Student: A histidine sits on a helix of bacterial TsaB, a subunit of the tRNA threonylcarbamoyltransferase complex, with an isoleucine and acidic residues further along. What does a nanobody need to bind there?

The target sequence is: MILTIRTDKPESEIGLFDSHTKVAYQSWYAHRQLAETIHHRISIILEDNNKTLGDISGIVVYKGPGSFTGLRIGMSVANALAYSMDVPIVAQSGADWTGKGIDALQNGQNENSITPEYGSAANITKPRK

The starting nanobody is: EVQLQASGGGLVQAGGSLRLSCAASRSLSSKYVRGWYRQAPGKQRELVASILRSGKPYYPDSVKGRFAISRDNAENTVYLQMNSLKPEDTAVYYCNTFRSNEPEFWGQGTQVTVSS

Backbone model:
Amino acid sequence: MILTIRTDKPESEIGLFDSHTKVAYQSWYAHRQLAETIHHRISIILEDNNKTLGDISGIVVYKGPGSFTGLRIGMSVANALAYSMDVPIVAQSGADWTGKGIDALQNGQNENSITPEYGSAANITKPRK
Amino acid sequence: EVQLQASGGGLVQAGGSLRLSCAASRSLSSKYVRGWYRQAPGKQRELVASILRSGKPYYPDSVKGRFAISRDNAENTVYLQMNSLKPEDTAVYYCNTFRSNEPEFWGQGTQVTVSS
């Protein structure tokens, strides 16, 4: 199972994927309680689908754009899970971020730890045309 | 349609106790009642207790050791026992339900007022 995490807005999202098939999805208004609620939300989505943390084989994280504080918390949680479970982690952006992340994991990519590259404020560098 | 009925609120002195009930409609198993939230005037709704389908609870630090969530499947009801209440606990308390791939549904709230 691939765990997906997106925390760019006050409403946070998690998903479980079997390859490219979305098996489960949750969103919730996390504001101020993201660090406190995200672990419990992950426990719920796993339990509801008869899975455990041991069933996770990789993590996809949304890297932005969005709230700097929310993105940092989501990345910290995802990094801690990837480390403790010894699974690969990748970060993606854009509308197809889950699909791109799953493709990256299937290709053996692993960023090992996701770090935000923002300065004192969150900025998005646009790609060249 | 899912219906949730939260009850048991009221006025209580600081240090007192209240027990809230969240009764689920017959079309909803209480296993999908996920937790209790509260909202004070001018503040955002916040989690105060949650419970897994297995019955395993979770509490944020602000209420840990004072609040206890439990489920009674025979009564199709989830409870919140609130002890050592403080004026800061004054809020409207809500219970919620959700399943994977479905939006959250909120019961009507019950007012808890803790006087000093």
């Amino acid at each position: 199972m691939i765990l997906t995490i997106r925390t760019d807005k006050p409403e946070s999202e998690i998903g479980l994927f079997d390859s490219h098939t979305k098996v489960a999805y949750q969103s919730w208004y996390a504001h101020r309680q993201l660090a406190e609620t995200i672990h419990h939300r992950i426990s719920i989505i796993l339990e509801d689908n008869n899975k455990t943390l041991g069933d996770i084989s990789g993590i996809v994280v949304y890297k932005g754009p969005g709230s700097f504080t929310g993105l940092r918390i989501g990345m910290s949680v995802a990094n801690a899970l990837a480390y403790s479970m010894d699974v690969p982690i990748v970060a993606q952006s854009g509308a197809d971020w889950t699909g791109k992340g799953i493709d990256a994991l299937q290709n053996g990519q692993n960023e090992n730890s996701i770090t935000p590259e923002y300065g004192s404020a969150a900025n998005i560098t646009k790609p060249r045309k | 349609e899912v219906q949730l009925q939260a009850s048991g609120g009221g006025l209580v002195q600081a240090g007192g106790s209240l027990r809230l009930s969240c009764a689920a409609s017959r079309s909803l198993s209480s296993k999908y009642v996920r937790g209790w939230y509260r909202q004070a005037p001018g503040k955002q709704r916040e989690l105060v207790a949650s419970i897994l389908r297995s019955g395993k609870p979770y509490y944020p630090d602000s209420v840990k050791g004072r609040f206890a969530i439990s489920r009674d499947n025979a009564e199709n009801t989830v409870y919140l026992q609130m002890n050592s209440l403080k004026p800061e606990d004054t809020a409207v308390y809500y219970c919620n339900t959700f399943r994977s791939n479905e939006p959250e549904f909120w019961g009507q709230g019950t007012q808890v007022t803790v006087s000093s």

Tutor: Every structure and binding outcome here is computed, not measured. Each variant is compared with the parent sequence, meaning the best design so far. Numbering runs sequentially along each chain, with no antibody scheme.

Student: Take Y58T with E104P. The binder's Tyr58, in CDR2, lies against target Glu36 and His40 and hydrogen-bonds to the Glu36 backbone, while its Glu104, in CDR3, forms a salt bridge with target Arg41. Is this variant a poorer binder?

Tutor: Yes, it is predicted to be far poorer, with no reliable binding pose. Losing the ring or the charge could be responsible, as could proline's constraint on the loop.

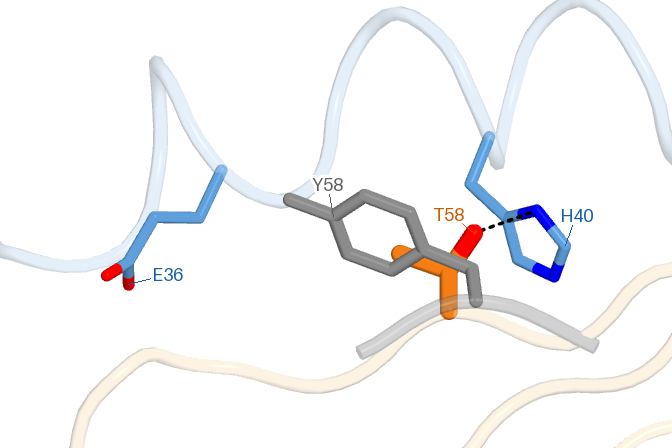
Y58T near target Glu36 and His40, with the old side chain gray, the new one orange and target residues blue. Here and below, any dashes link polar atoms that lie close in one sampled model; the text follows the consensus of the predictions, so the two can differ.

Student: Would I regret ordering R34N, I51Y, S54K and N96D together? Binder Arg34 pairs with target Asp48 and Ser54 hydrogen-bonds to target Glu47. Binder Ile51 and Asn96 only graze target His40 and Arg41, respectively.

Tutor: Probably; predicted binding gets much worse, and no convincing complex forms. Disturbing the partners of both acidic residues may explain it, but no edit can be singled out.

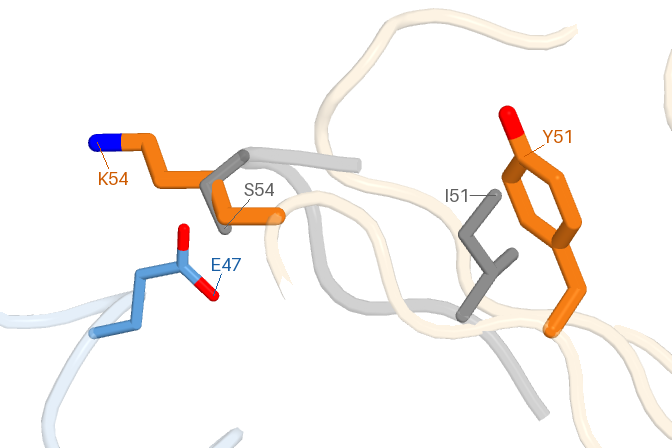
S54K and I51Y, with target Glu47.

Student: Weaker or stronger with S29F, S30N, R53P and F98V? The CDR1 serines make no lasting contact, the backbone of binder Arg53 bonds to target Glu47, and CDR3's Phe98 rests on target Gln26, Arg41 and Ile44.

Tutor: Far weaker in the prediction, with no settled pose. Proline has no backbone NH to donate and valine lacks phenylalanine's reach, so both are suspects.

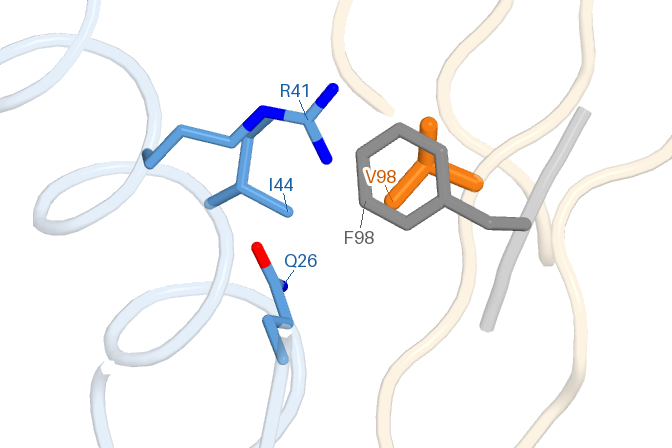
F98V beside target Gln26, Arg41 and Ile44.

Student: Does combining S50T, I51F, S54D and E104Y improve binding? Binder Ser50 hydrogen-bonds to target His40, which Ile51 brushes, while Ser54 and Glu104 hold target Glu47 and Arg41.

Tutor: No, computed binding is much worse, and the nanobody's placement is uncertain. Aspartate may repel Glu47, and tyrosine cannot replace the salt bridge.

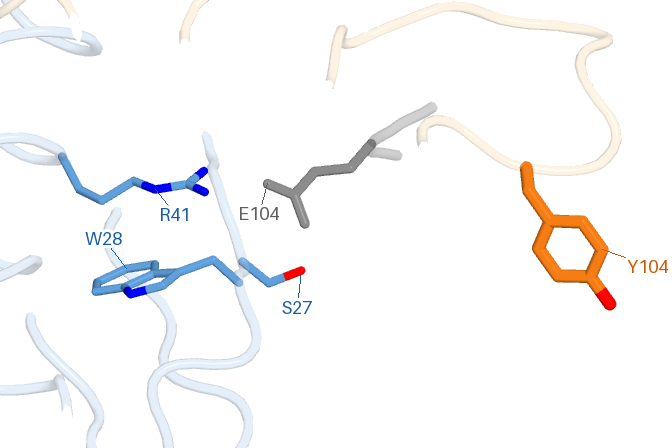
E104Y, laid onto the parent sequence's pose, near target Ser27, Trp28 and Arg41.

Student: In CDR2, Leu52 lies along target His40, Ser43, Ile44 and Glu47. Is the L52A variant a poorer binder?

Tutor: Yes, it is modelled as poorer. Alanine only skims His40, Ile44 and Glu47, although binder Ser100 gains contact with target Ala24. A methyl group seems too small to cover this stretch of helix.

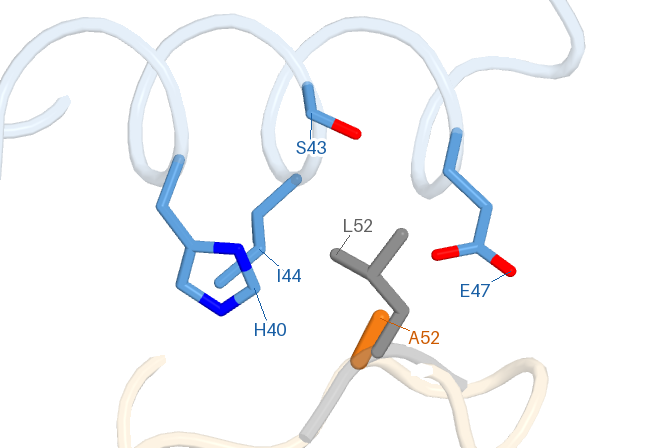
L52A facing target His40, Ser43, Ile44 and Glu47.

Student: Would I regret L52I with F98Y? The binder's leucine and phenylalanine both touch target Ile44.

Tutor: Probably; expected binding falls sharply, leaving no dependable pose. Both edits look conservative, but branching nearer the backbone or adding a hydroxyl could upset close packing.

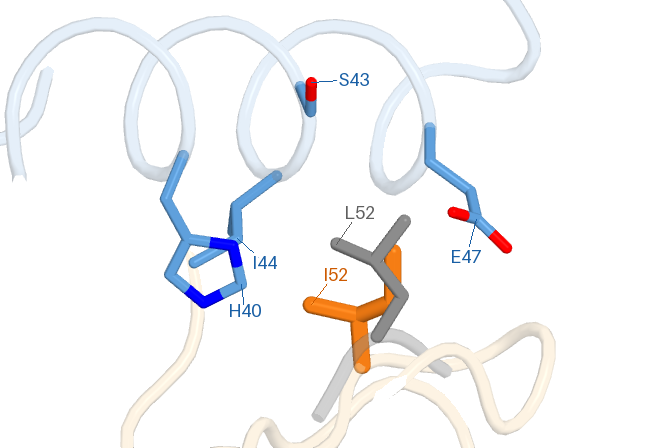
L52I alongside target His40, Ser43, Ile44 and Glu47.

Student: Binder Arg53 bonds to target Glu47 through its own backbone. Weaker or stronger with R53Y?

Tutor: Weaker, as predicted, and without a clear pose. Tyrosine could offer the same backbone bond, so that contact doesn't explain the loss.

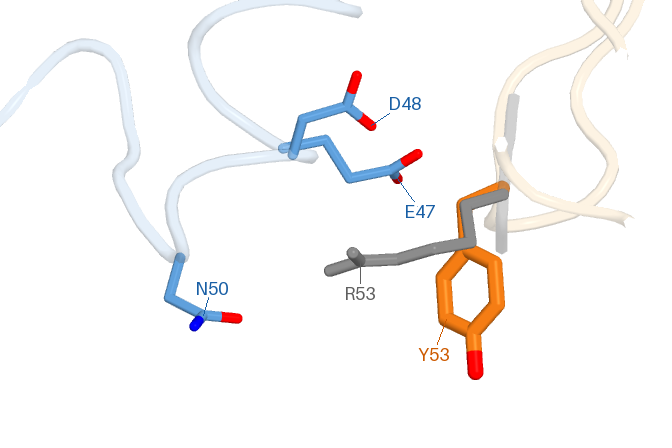
R53Y near target Glu47, Asp48 and Asn50.

Student: Does L52Y improve binding? It replaces the leucine spanning the target helix from His40 to Glu47.

Tutor: Yes, predicted binding improves, and this becomes the parent sequence. Tyr52 lies against target His40 and Ser43 and hydrogen-bonds to the His40 backbone, while the backbone of binder Ser100 gains a bond to target Asp48. These may outweigh the loss of Arg53's backbone bond and of framework packing against target His31 and Thr37.

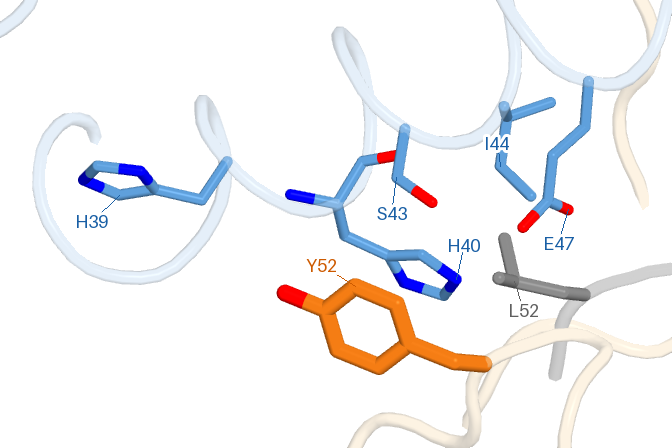
L52Y with target His39, His40, Ser43, Ile44 and Glu47.

Student: CDR3's Ser100 now sits against target Asp48, bonding through both side chain and backbone. Is the S100T variant a poorer binder?

Tutor: Yes, far poorer by prediction. Threonine keeps the side-chain bond and touches target Ala24, but loses the backbone bond and packing with Asp48. Its extra methyl may shift the loop in this parent sequence.

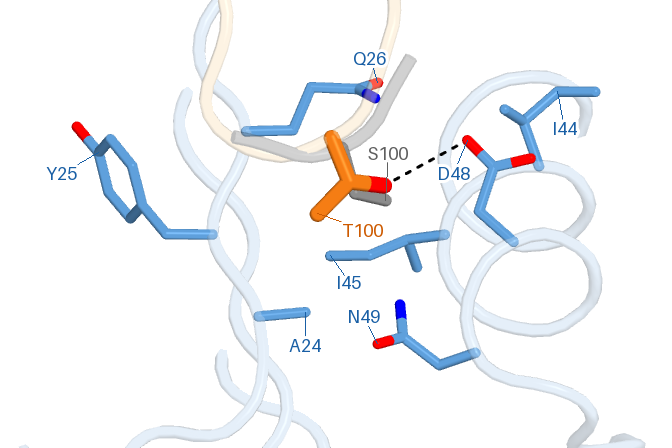
S100T among target Ala24, Gln26, Ile45 and Asp48.

Student: Val33, in CDR1, has no consistent contact with the target. Would I regret ordering V33T?

Tutor: Probably; modelled binding is much worse, with no trustworthy pose. The contacts offer no explanation.

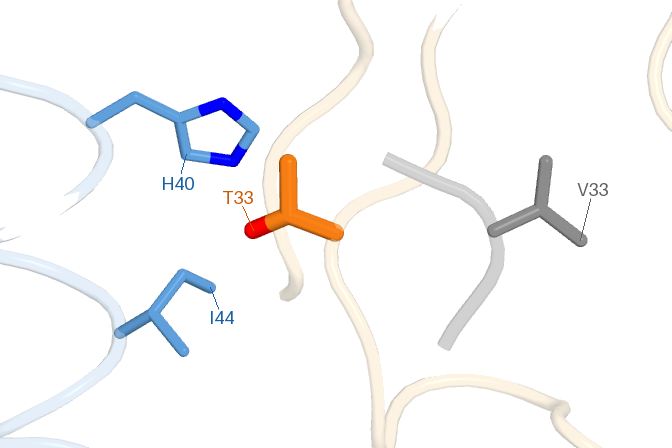
V33T, laid onto the parent sequence's pose, near target His40 and Ile44.

Student: Weaker or stronger with I51L, S100M, N101R and E104T? Binder Ile51 grazes target His40, while Ser100, Asn101 and Glu104 bond to the target's Asp48, Tyr25 backbone and Arg41, respectively.

Tutor: Much weaker, the prediction says, and no definite complex emerges. Replacing so many of CDR3's polar partners together is a plausible cause.

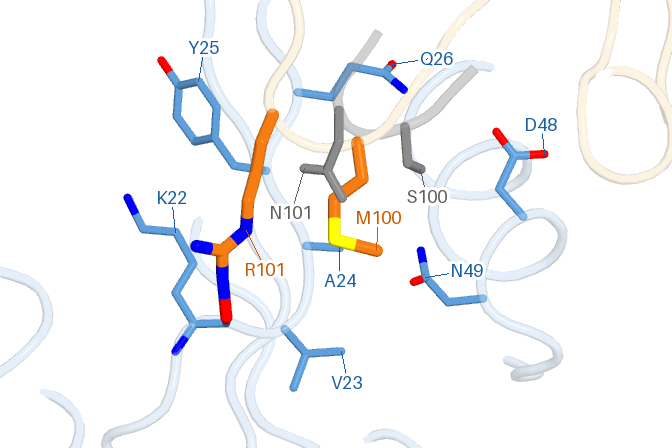
S100M and N101R near target Ala24, Tyr25, Gln26 and Asp48.

Student: Does Y52N with F98Y improve binding? Binder Tyr52 covers target His40 and Ser43, and Phe98 covers target Gln26, Arg41 and Ile44.

Tutor: No, predicted binding is far worse, with the pose unresolved. Both variants containing F98Y fare badly, but each also alters position 52, so the hydroxyl's role stays uncertain.

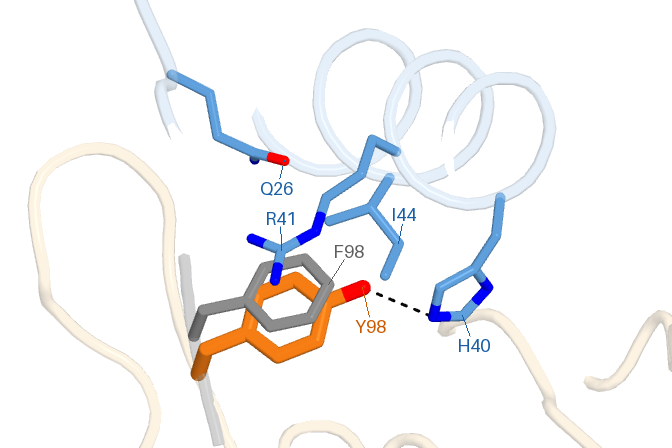
F98Y beside target Gln26, His40, Arg41 and Ile44.

Student: Consider V33T, Y52L, Y58F and S100T. Binder Val33 has no stable partner, Tyr52 meets target His40 and Ser43, Tyr58 touches target Glu36, and Ser100 holds target Asp48. Is this variant a poorer binder?

Tutor: No, it is predicted to be better, and all four edits enter the parent sequence. Thr33 reaches target Ile44, the restored Leu52 spans the helix again, and Phe58 lies on target Glu36, Thr37 and His40. Thr100 nestles among target Ala24, Gln26, Ile45 and Asp48, bonding to Gln26 and Asp48 with its backbone bond intact.

Binder Ser50 and Arg53 regain bonds to His40 and Glu47, though some contacts go, including Phe98's with target Arg41. V33T and S100T each hurt badly alone, so their effects appear to depend on the residues at 52 and 58, or on each other.

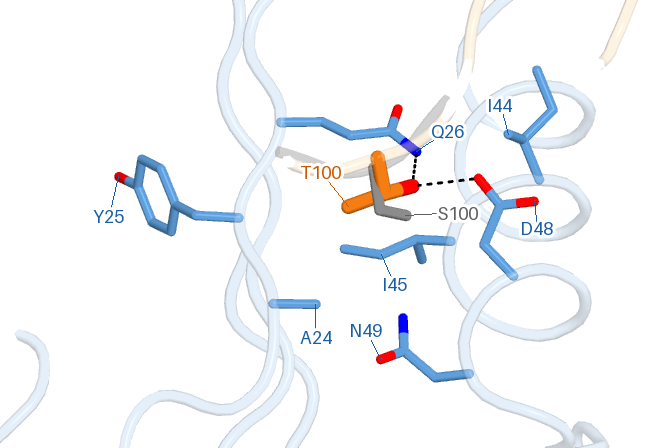
S100T surrounded by target Ala24, Gln26, Ile45 and Asp48.

Student: Would I regret P57K with N101G? CDR2's Pro57 makes no regular contact, and CDR3's Asn101 bonds to the backbone of target Tyr25.

Tutor: No, computed binding improves, and both edits join the parent sequence. Lys57 finds no steady partner and Gly101 only brushes Tyr25. Elsewhere, binder Gln44 bonds to the backbone of target His31, Leu47 meets target His40, and Phe58 meets target His39. The backbone bonds of Leu47 and Arg53 disappear, as does Leu52's contact with His40. Freer loops may let the nanobody settle differently, but neither edit is isolated.

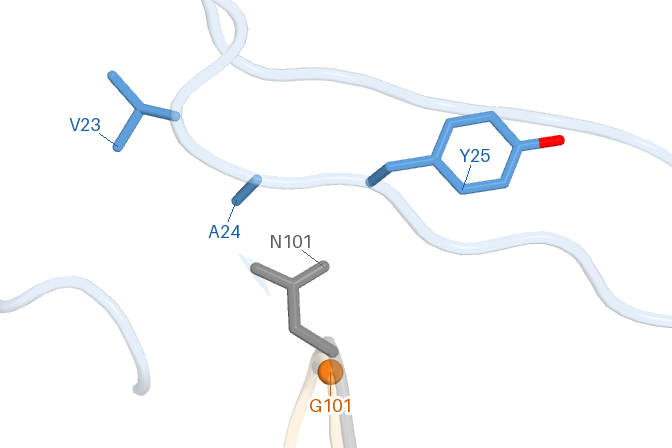
N101G near target Val23, Ala24 and Tyr25.

Student: Binder Leu52 now rests on target Ser43, Ile44 and Glu47. Weaker or stronger with L52Y here?

Tutor: Far weaker in the prediction, with no credible pose. The same edit helps an earlier parent sequence, so perhaps the rearranged interface leaves no room for the ring.

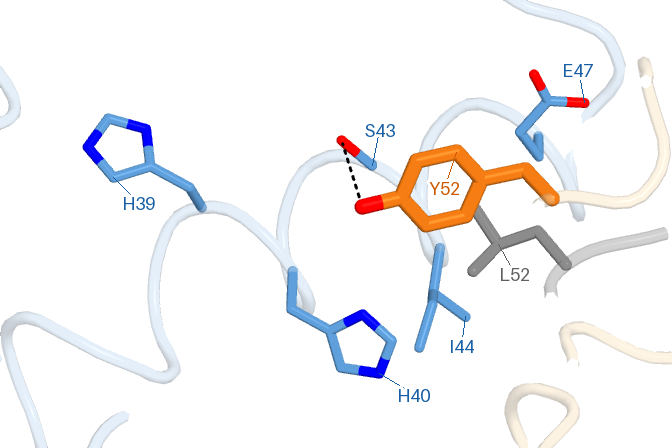
L52Y beside target His39, His40, Ser43, Ile44 and Glu47.

Student: Does S50E with F58L improve binding? Binder Ser50 hydrogen-bonds to target His40, and Phe58 covers target His39, His40 and Ser43.

Tutor: No, expected binding is much worse, and the pose is undetermined. Glutamate may crowd His40, while leucine lacks the flat face that suits packing against histidines.

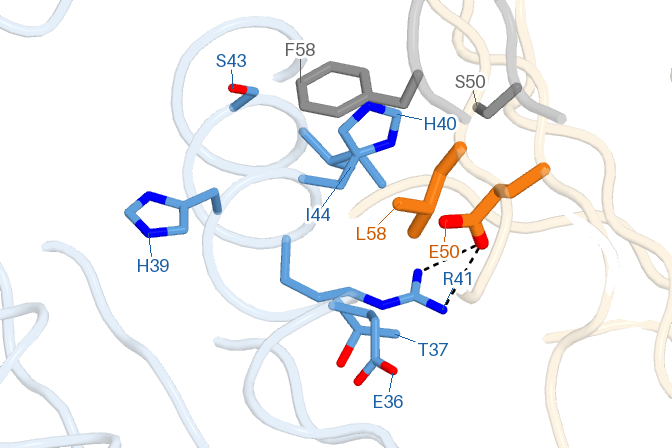
F58L and S50E around target His39, His40 and Ser43.

Student: Binder Thr100 bonds to target Gln26 and Asp48 and touches Ile45. Is the T100Y variant a poorer binder?

Tutor: Yes, it is modelled as poorer. Tyrosine lies against target Ala24, Tyr25 and Asp48, bonds to the Tyr25 backbone and keeps its own backbone bond to Asp48. It gives up Ile45 and the side-chain bonds to Gln26 and Asp48, probably because its hydroxyl sits too far out.

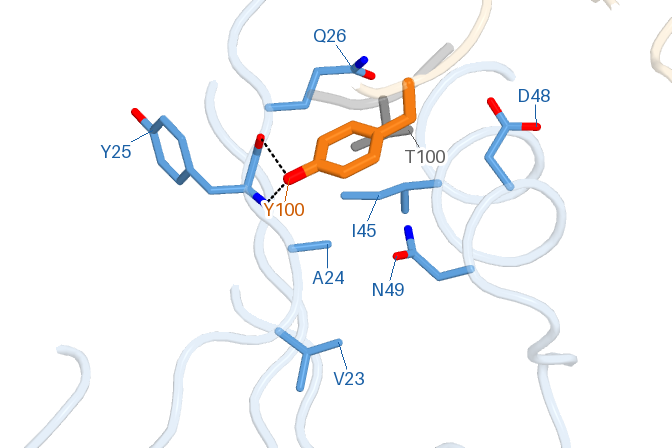
T100Y among target Ala24, Tyr25, Gln26, Ile45 and Asp48.

Student: Binder Arg53 now bonds to the backbone of target Glu47 and forms a salt bridge with Asp48. Would I regret R53Q?

Tutor: Not really; predicted binding is about the same, and the parent sequence stays. Glutamine hardly reaches Glu47 and binder Thr100 leaves target Ile45, but binder Arg99 picks up contact with Asp48, which may compensate.

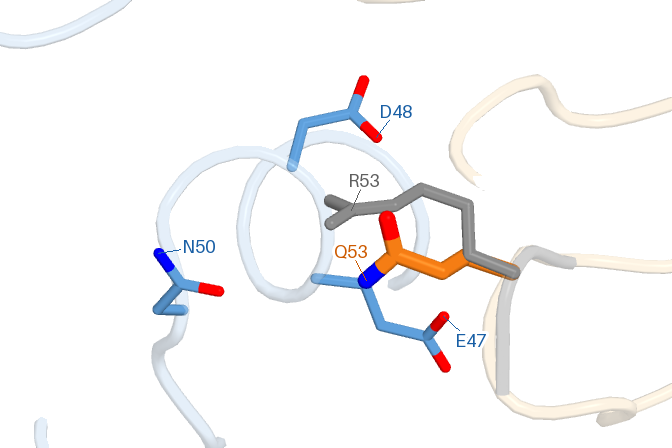
R53Q near target Glu47, Asp48 and Asn50.

Student: Which design comes out best overall?

Tutor: The one carrying V33T, P57K, Y58F, S100T and N101G. It is predicted to bind far better than the start, with a confidently modelled interface.

Its sequence is: EVQLQASGGGLVQAGGSLRLSCAASRSLSSKYTRGWYRQAPGKQRELVASILRSGKKFYPDSVKGRFAISRDNAENTVYLQMNSLKPEDTAVYYCNTFRTGEPEFWGQGTQVTVSS

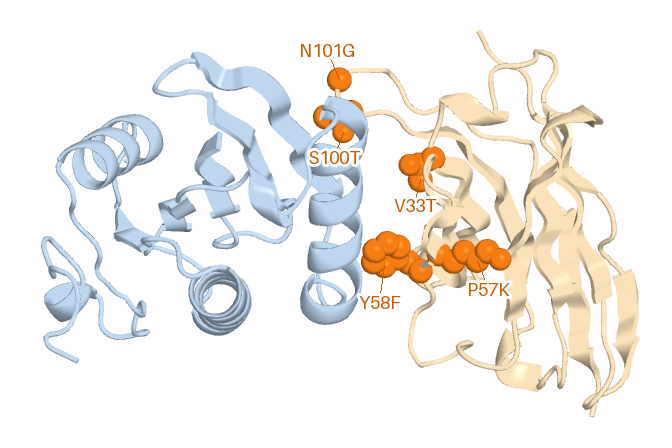
The whole final complex, with the target pale blue, the binder pale orange and side chains that differ from the start as orange spheres.

Student: So what does this target want from a binder?

Tutor: The predictions favor close, mostly nonpolar cover for its helix: binder Phe58 over target His39 and His40, framework Leu47 against His40, and Leu52, Phe98 and Thr33 around target Ile44. They favor small hydroxyl side chains for hydrogen bonds, with Ser50 at target His40, Ser54 at target Glu47, and Thr100 between target Gln26 and Asp48. Framework Gln44 adds a bond to the target loop at His31, and binder position 53 accepts arginine or glutamine.

They disfavor alanine at 52 and tyrosine at 53 or 100. Replacing Ser50, Ser54, Phe98 or Glu104, or removing the ring at 58, also looks risky, though that evidence comes only from combined edits. Tyrosine at 52 and threonine at 33 or 100 appear in both gains and large losses, so judge them afresh in each parent sequence.